How does a binder grip a helical surface where greasy side chains lie among charged ones? It has to cover the hydrocarbon while leaving each charge a partner or access to water. That is the problem posed by this site on a DUF1492 domain-containing protein.

The target sequence is: MPVEQENDKKKEYLWQYRKAERREQNILEEIQELRADKLFPSVSMDGMPKGSGQADLSDFVALMDELIEKLKEERLCKVKLRMEIDGKIKRMDDTDEADLLRMRYLRGMKWEEVMAKTGYCRAQVNRIHGKALEHFEM

The starting design, a 73-residue minibinder, is: MDDLEELLKRYKRESAEYVLERVAADPKSDPKHIRELERLVEKSEKISLEEFRRELRRIVREVEEERRRRRRR

The two are predicted to dock like this:
């Protein structure tokens, strides 16, 4: 397998934690919107036309239950991914490479932020990142 | 992060408060349901998620049945 294709698979694996965190945030936003009646806008604003607030109680409870179960599942997934990925990064021999992967893929730092935190120039960050991917064992 | 338990406590309390607000806004609501929801809000963070869901679903079902009886008259 070419090095570039293997590194792309490693990046996809490493990004899983941040993707899980984004999915969790989307669920939290859905919960907030449900509480504000945005998902069931059927008359809560004027409160008069349909008496919908009374008709929507079961729907509110059922949908909130569903969102909370999805939230619990996503949080568990996120924690497991964090522990698994961090455990594999800890196997790496080079401290700079391991720290770079944590900053990029676990903390979600942009390359400019990584440069600022490490003091490395762009060329050095690129070199360390490339080596980190080659040494990272899935 | 180990804050899932705190999120669930907040979810339970806020869900009970949401339902209480809607039931209490209806002047024809049975006062027993308002009292039950007030108690559920107060105990929401101390009981399990499963017990909370069971109680909230029961109260909501009774409120909706009472509202249907009013309309059939």
């Amino acid at each position: 397998m070419p090095v570039e294709q293997e590194n792309d698979k490693k990046k996809e694996y490493l990004w899983q934690y941040r993707k899980a965190e984004r999915r969790e945030q989307n669920i939290l936003e859905e919960i907030q919107e449900l509480r504000a009646d945005k998902l069931f806008p059927s008359v809560s604003m004027d409160g008069m036309p349909k008496g919908s607030g009374q008709a929507d109680l079961s729907d509110f409870v059922a949908l909130m239950d569903e969102l909370i179960e999805k939230l619990k599942e996503e949080r568990l997934c996120k924690v497991k991914l964090r522990m698994e990925i961090d455990g594999k990064i800890k196997r790496m021999d080079d401290t700079d490479e391991a720290d770079l992967l944590r900053m990029r893929y676990l903390r979600g730092m942009k390359w400019e932020e990584v440069m600022a935190k490490t003091g490395y120039c762009r060329a050095q960050v690129n070199r360390i990142h490339g080596k980190a991917l080659e040494h990272f064992e899935m | 992060m180990d804050d899932l338990e705190e999120l669930l406590k907040r979810y339970k309390r806020e869900s009970a408060e949401y339902v209480l607000e809607r039931v209490a806004a209806d002047p024809k609501s049975d006062p027993k349901h308002i009292r039950e929801l007030e108690r559920l809000v107060e105990k929401s963070e101390k009981i399990s998620l499963e017990e909370f869901r069971r109680e909230l679903r029961r109260i909501v079902r009774e409120v909706e049945e009472e509202r249907r009886r009013r309309r059939r008259r």

All structures and outcomes here are computed, not measured. Binder helices 1 and 3 face the target's hydrophobic L57, F60, M64 and I68, bordered by its charged R35, D37, D65, K72 and R75. Each step swaps binder residues in the parent, the best design so far.

Do S15N and R67W reduce affinity? S15, on helix 1, grazes target F60 and M64, while R67, on helix 3, skims target Q54 and L57. No, predicted affinity increases, and both swaps are kept. N15 hydrogen-bonds to target R35, and W67 rests against target V43 and L57. Either the new bond or the added burial could be responsible.

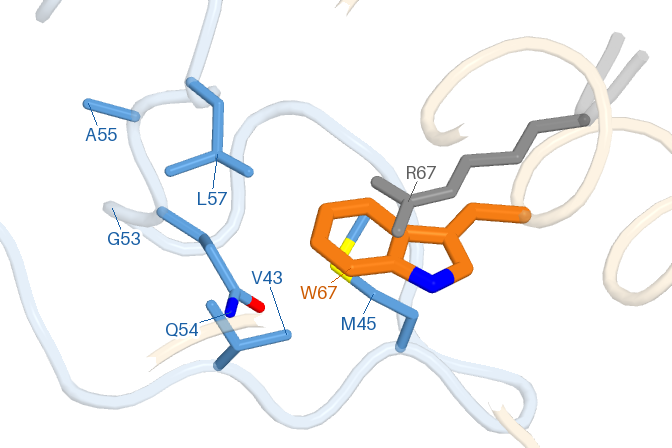
R67W near target V43 and L57, with the old side chain gray, the new one orange and target residues blue. These views use one predicted model apiece and draw its polar contacts as dashes; the text goes by what most predictions agree on, which may be fewer bonds.

How would you characterise L8P with R71E? L8, on helix 1, lies against target I68 and K72, whereas R71, on helix 3, hardly reaches the target. Predicted binding is severely impaired, so the parent stays. No reliable bound arrangement emerges, plausibly because proline disrupts the helix, though the swaps are not separated.

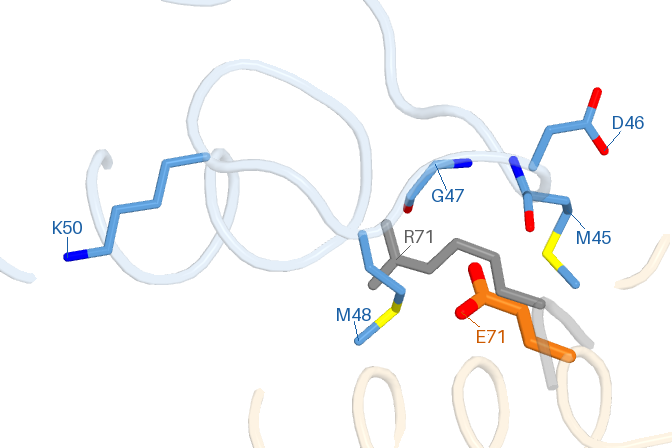
R71E near target G47, M48 and K50.

Is L4F with R22K a neutral change? On helix 1, L4 touches target R75, while R22 pairs with target D37 and contacts P41 through V43 and L57. No, it is predicted to be beneficial, and both swaps carry forward. F4 spreads across target L71, K72 and R75, and K22 retains target D37 and L57. The ring probably suits the leucine and the hydrocarbon stems of the basic residues, although K22 may contribute.

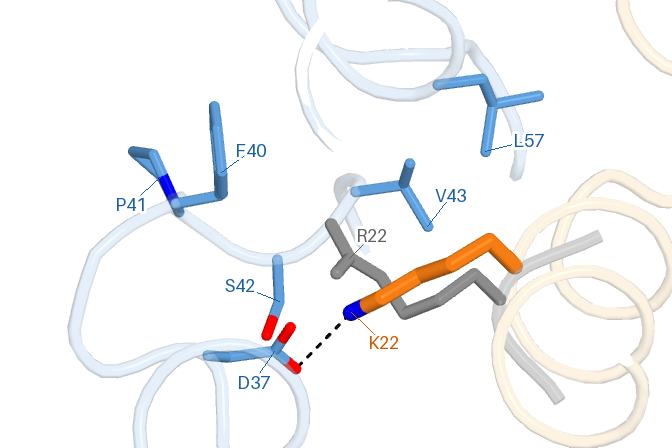
R22K near target D37, P41 and L57.

What follows for target engagement from N15M and L49D? N15 bonds to target R35 and touches F60 and M64; L49, on helix 3, meets target I68. Predicted engagement hardly changes, and neither is kept. M15 covers target F60, V61 and M64, while D49 pairs with target K72 but approaches the negative E69. Gains and losses may cancel.

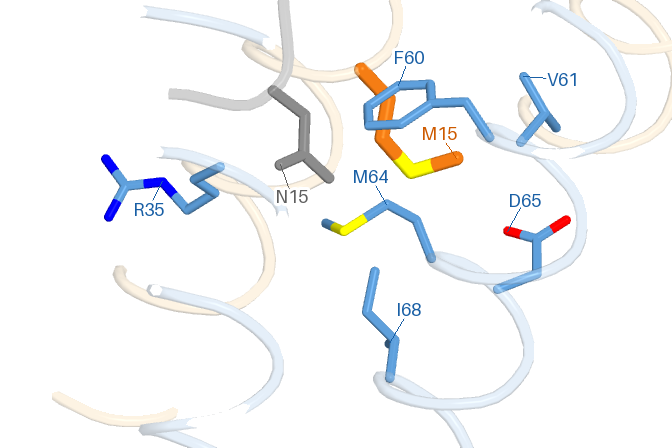
N15M near target R35, F60, V61 and M64.

How do D3E and E14W affect recognition? On helix 1, D3 brushes target R75, and E14 forms a salt bridge with target R35. Modelled recognition suffers, and the parent stands. E3 finds no lasting partner. W14 leans on target R35 without balancing its charge, and binder N15 loses its bond there, suggesting that this arginine needs polar company.

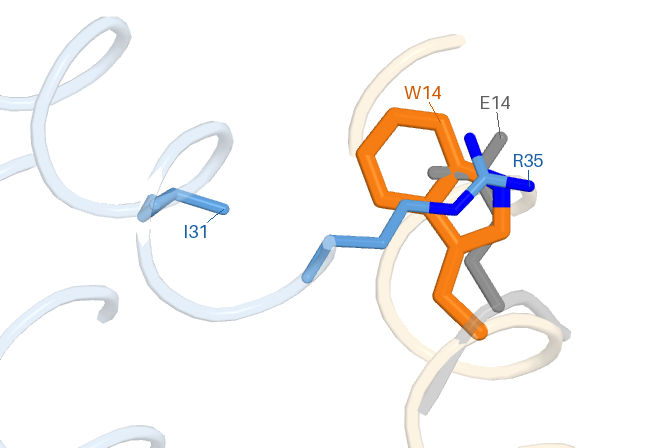
E14W near target I31 and R35.

Imagine changing only R71Y, where the arginine skims target G51 and S52. How would affinity compare? Predicted affinity is comparable, so the parent remains. Y71 only grazes target Q54, apparently too peripheral to bury its ring.

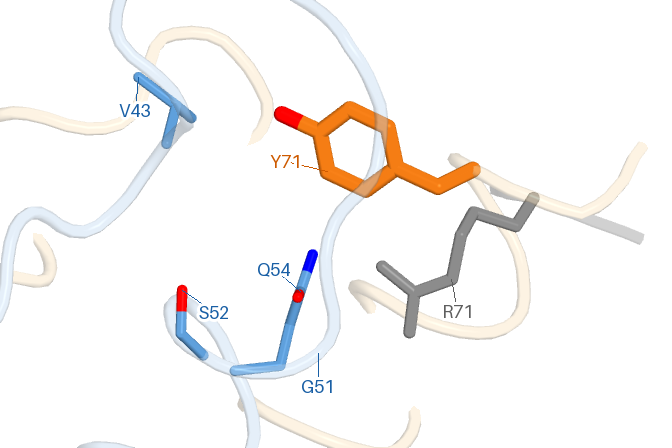
R71Y near target G51, S52 and Q54.

Do F4Q and R57K reduce affinity? F4 covers target L71, K72 and R75, and R57, on helix 3, pairs with target D65. Yes, predicted affinity falls sharply, and both are dropped. Q4 hydrogen-bonds to target E24 and R75 but leaves L71 and K72. Since K57 preserves its salt bridge, the lost ring is the likelier cause.

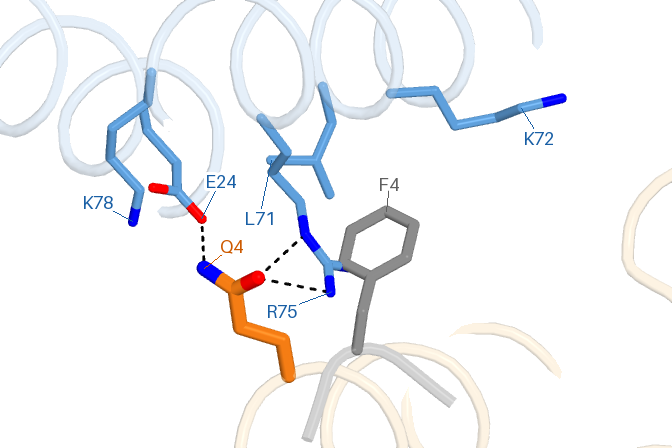
F4Q near target E24, L71, K72 and R75.

What is the outcome when F4Q, removing that same ring, comes with D3E, at a position just reaching target R75? Computed binding is greatly impaired, and the parent holds. E3 stays marginal, while Q4 bonds to target R75 and again abandons L71 and K72. The shared swap suggests that hydrogen bonds cannot replace this packing.

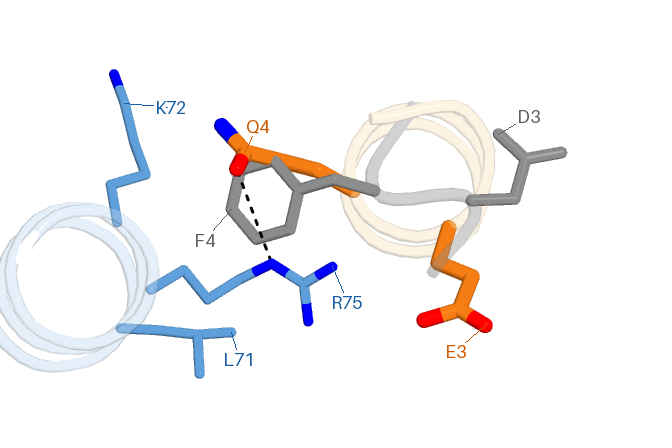
F4Q and D3E near target L71, K72 and R75.

Is R71A neutral, trimming the side chain that brushes target G51 and S52? Yes, it is predicted to be neutral, and it is not adopted. A71 has no persistent contact, so the arginine probably adds little.

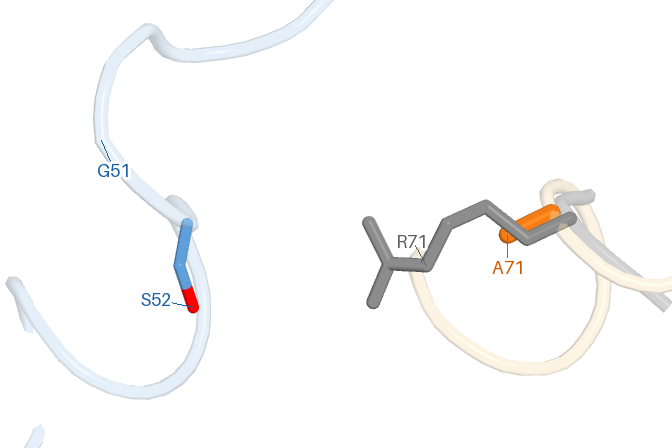
R71A near target G51 and S52.

What would you predict for F4Y with R71E, given that F4 spans target L71, K72 and R75 and R71 sits at the fringe? Engagement is expected to be much weaker, and both are discarded. Y4 retains only target R75, E71 has no stable partner, and binder N15 loses its bond to target R35. The hydroxyl may fit the greasy patch poorly, though the charge reversal could also matter.

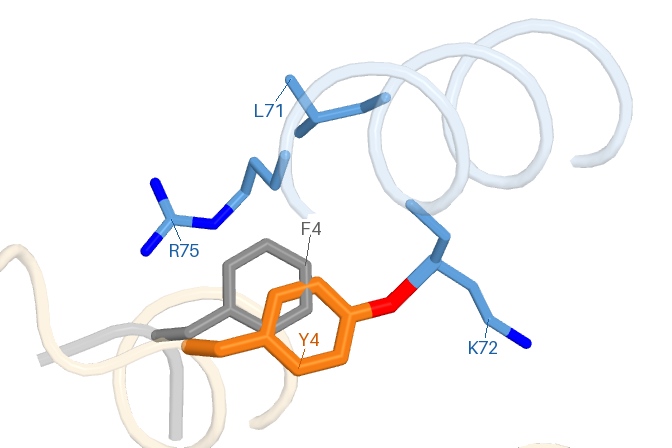
F4Y near target L71, K72 and R75.

How does recognition respond to F4R and L7F? F4 shares target L71 with its helix 1 neighbour L7, which also touches target L28. Predicted recognition suffers badly, leaving the parent in place. F7 keeps leucine's contacts and adds target I68, but R4 scarcely meets target R75. A positive charge probably sits poorly beside target K72 and R75, and F7's bulk may add strain.

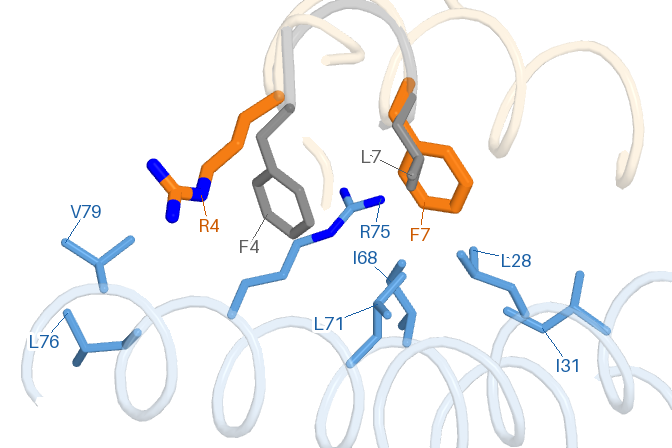
L7F and F4R near target L28, I68, L71 and R75.

Suppose the only difference is N15Y, replacing the asparagine that bonds to target R35 beside F60 and M64. How would affinity compare? Predicted affinity is far lower, so N15 stays. Y15 reaches target I68 and the backbone of V61 but gives up R35, while binder Y11 loses target M64. The large ring seems to crowd its neighbours.

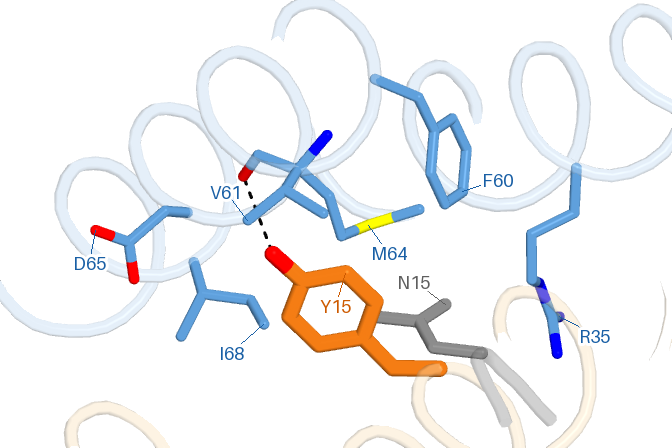
N15Y near target R35, V61, M64 and I68.

Do E14Q and V60Q reduce affinity? E14 pairs with target R35, and V60, on helix 3, sits against target L57. Yes, computed affinity drops steeply, and neither is kept. The complex is too uncertain for contacts to explain why. Removing a salt bridge and making a greasy contact polar could each be costly.

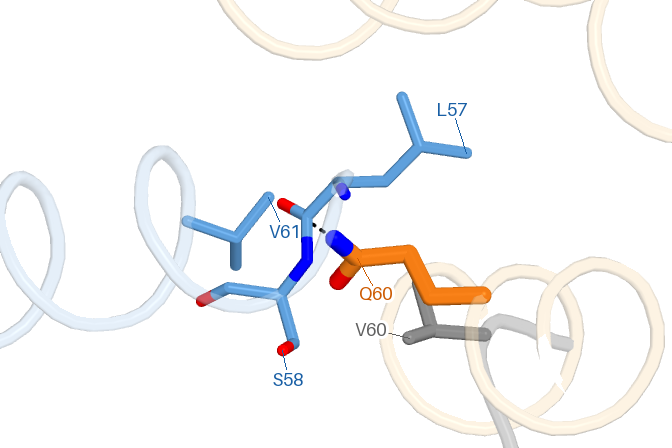
V60Q near target L57, S58 and V61.

How would you characterise Y11Q? This helix 1 tyrosine lies against target I31, M64 and I68 and bonds to the backbone of M64. Predicted binding improves, and Q11 joins the parent. It trades those contacts for side-chain and backbone hydrogen bonds with target R35, while binder R53 gains one to the backbone of target D65. Satisfying the arginine, perhaps with some resettling of the helices, appears to outweigh the lost packing.

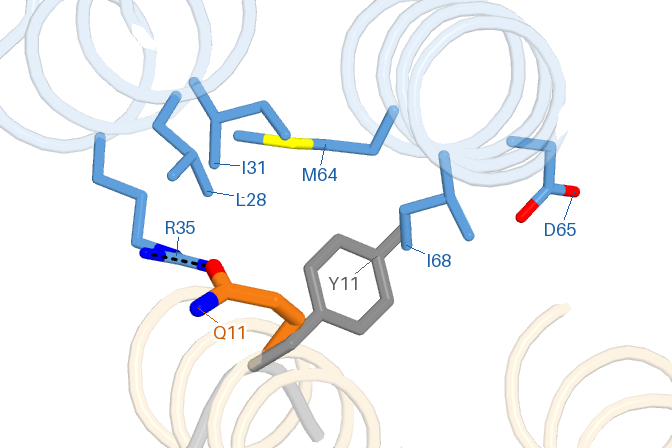
Y11Q near target I31, R35, M64 and I68.

Is N15W with E64T neutral? N15 bonds to target R35, and E64, on helix 3, bonds to target A55 and S58. No, it is predicted to be detrimental, and the parent stays. W15 contacts target I31, F60, M64 and I68, but the binder shifts and positions 11 and 15 both lose their bonds to target R35. T64 holds only target S58. Crowding and lost hydrogen bonds may both contribute.

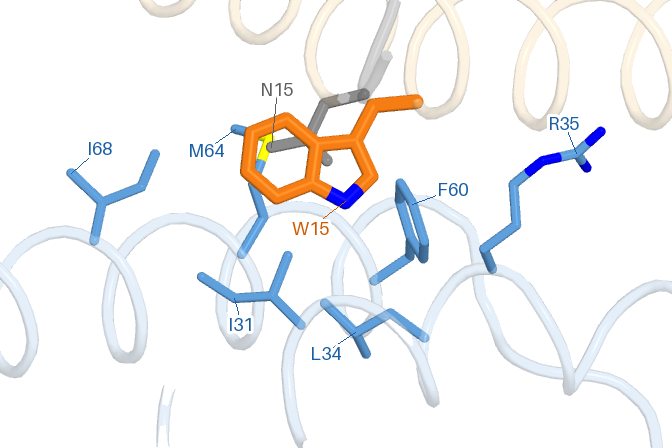
N15W near target I31, R35, F60 and M64.

What do V63Q and W67Y mean for engagement? On helix 3, V63 grazes target L57, and W67 meets target Q54 through packing and a backbone hydrogen bond. Predicted engagement is about the same, and neither carries forward. Y67 still rests on target Q54 and Q63 hydrogen-bonds to it, plausibly an even exchange.

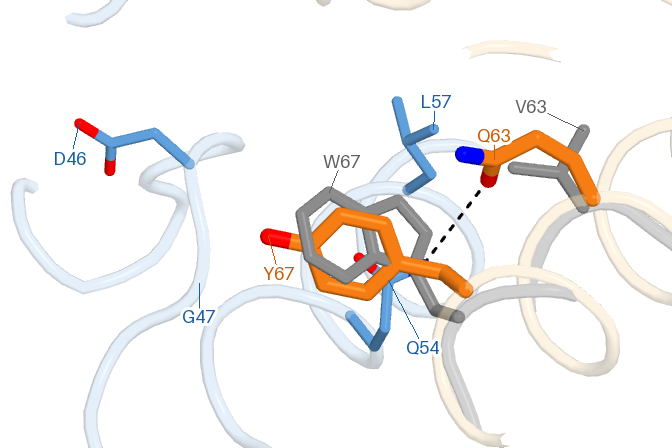
W67Y and V63Q near target Q54 and L57.

How do E64L and R68H affect recognition? E64 bonds to target A55 and S58, while nearby binder R68 brushes target Q54. Modelled recognition looks essentially the same, and the parent is retained. L64 touches target Q54 without those bonds, and H68 makes no lasting contact. Perhaps these edge bonds gain little over bonds to water.

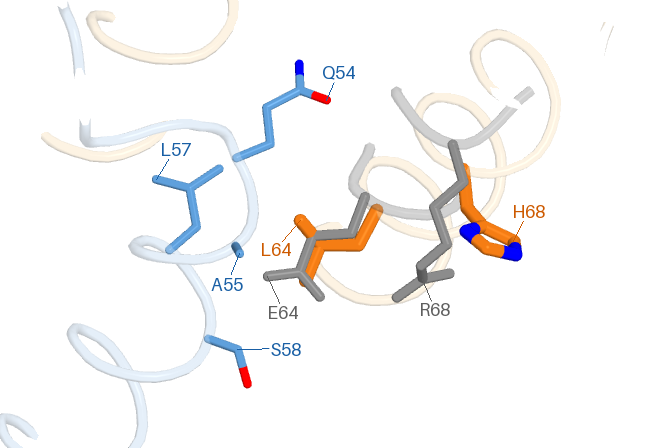
E64L and R68H near target Q54, A55 and S58.

The best design carries L4F, Y11Q, S15N, R22K and R67W. It is predicted to bind far better than the start, with a confidently modelled interface.

Its sequence is: MDDFEELLKRQKRENAEYVLEKVAADPKSDPKHIRELERLVEKSEKISLEEFRRELRRIVREVEEEWRRRRRR

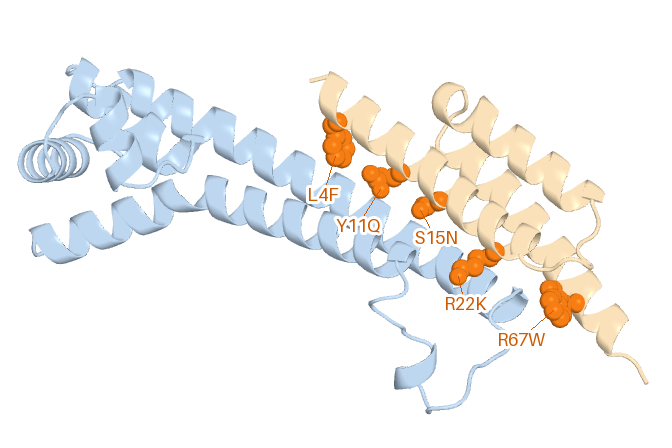
The whole final complex, with the target pale blue, the binder pale orange and side chains that differ from the start as orange spheres.

What, then, does this target want? On binder helix 1, the predictions favor phenylalanine at position 4 against target L71, K72 and R75, supported by leucines at 7 and 8. They favor a polar group of Q11, E14 and N15 around target R35, with binder Y18 and V19 covering target F60 and binder K22 pairing with target D37. On helix 3, the favored design keeps positive side chains at 53 and 57 opposite target D65, and hydrophobic ones at 56 and 60 against target V61 and L57. Binder positions 63, 64, 67, 68 and 71 look more forgiving. The predictions argue against large rings at 15 and, on the evidence of paired swaps, against polar or charged groups at 4, proline at 8, glutamine at 60 and losing the negative charge at 14.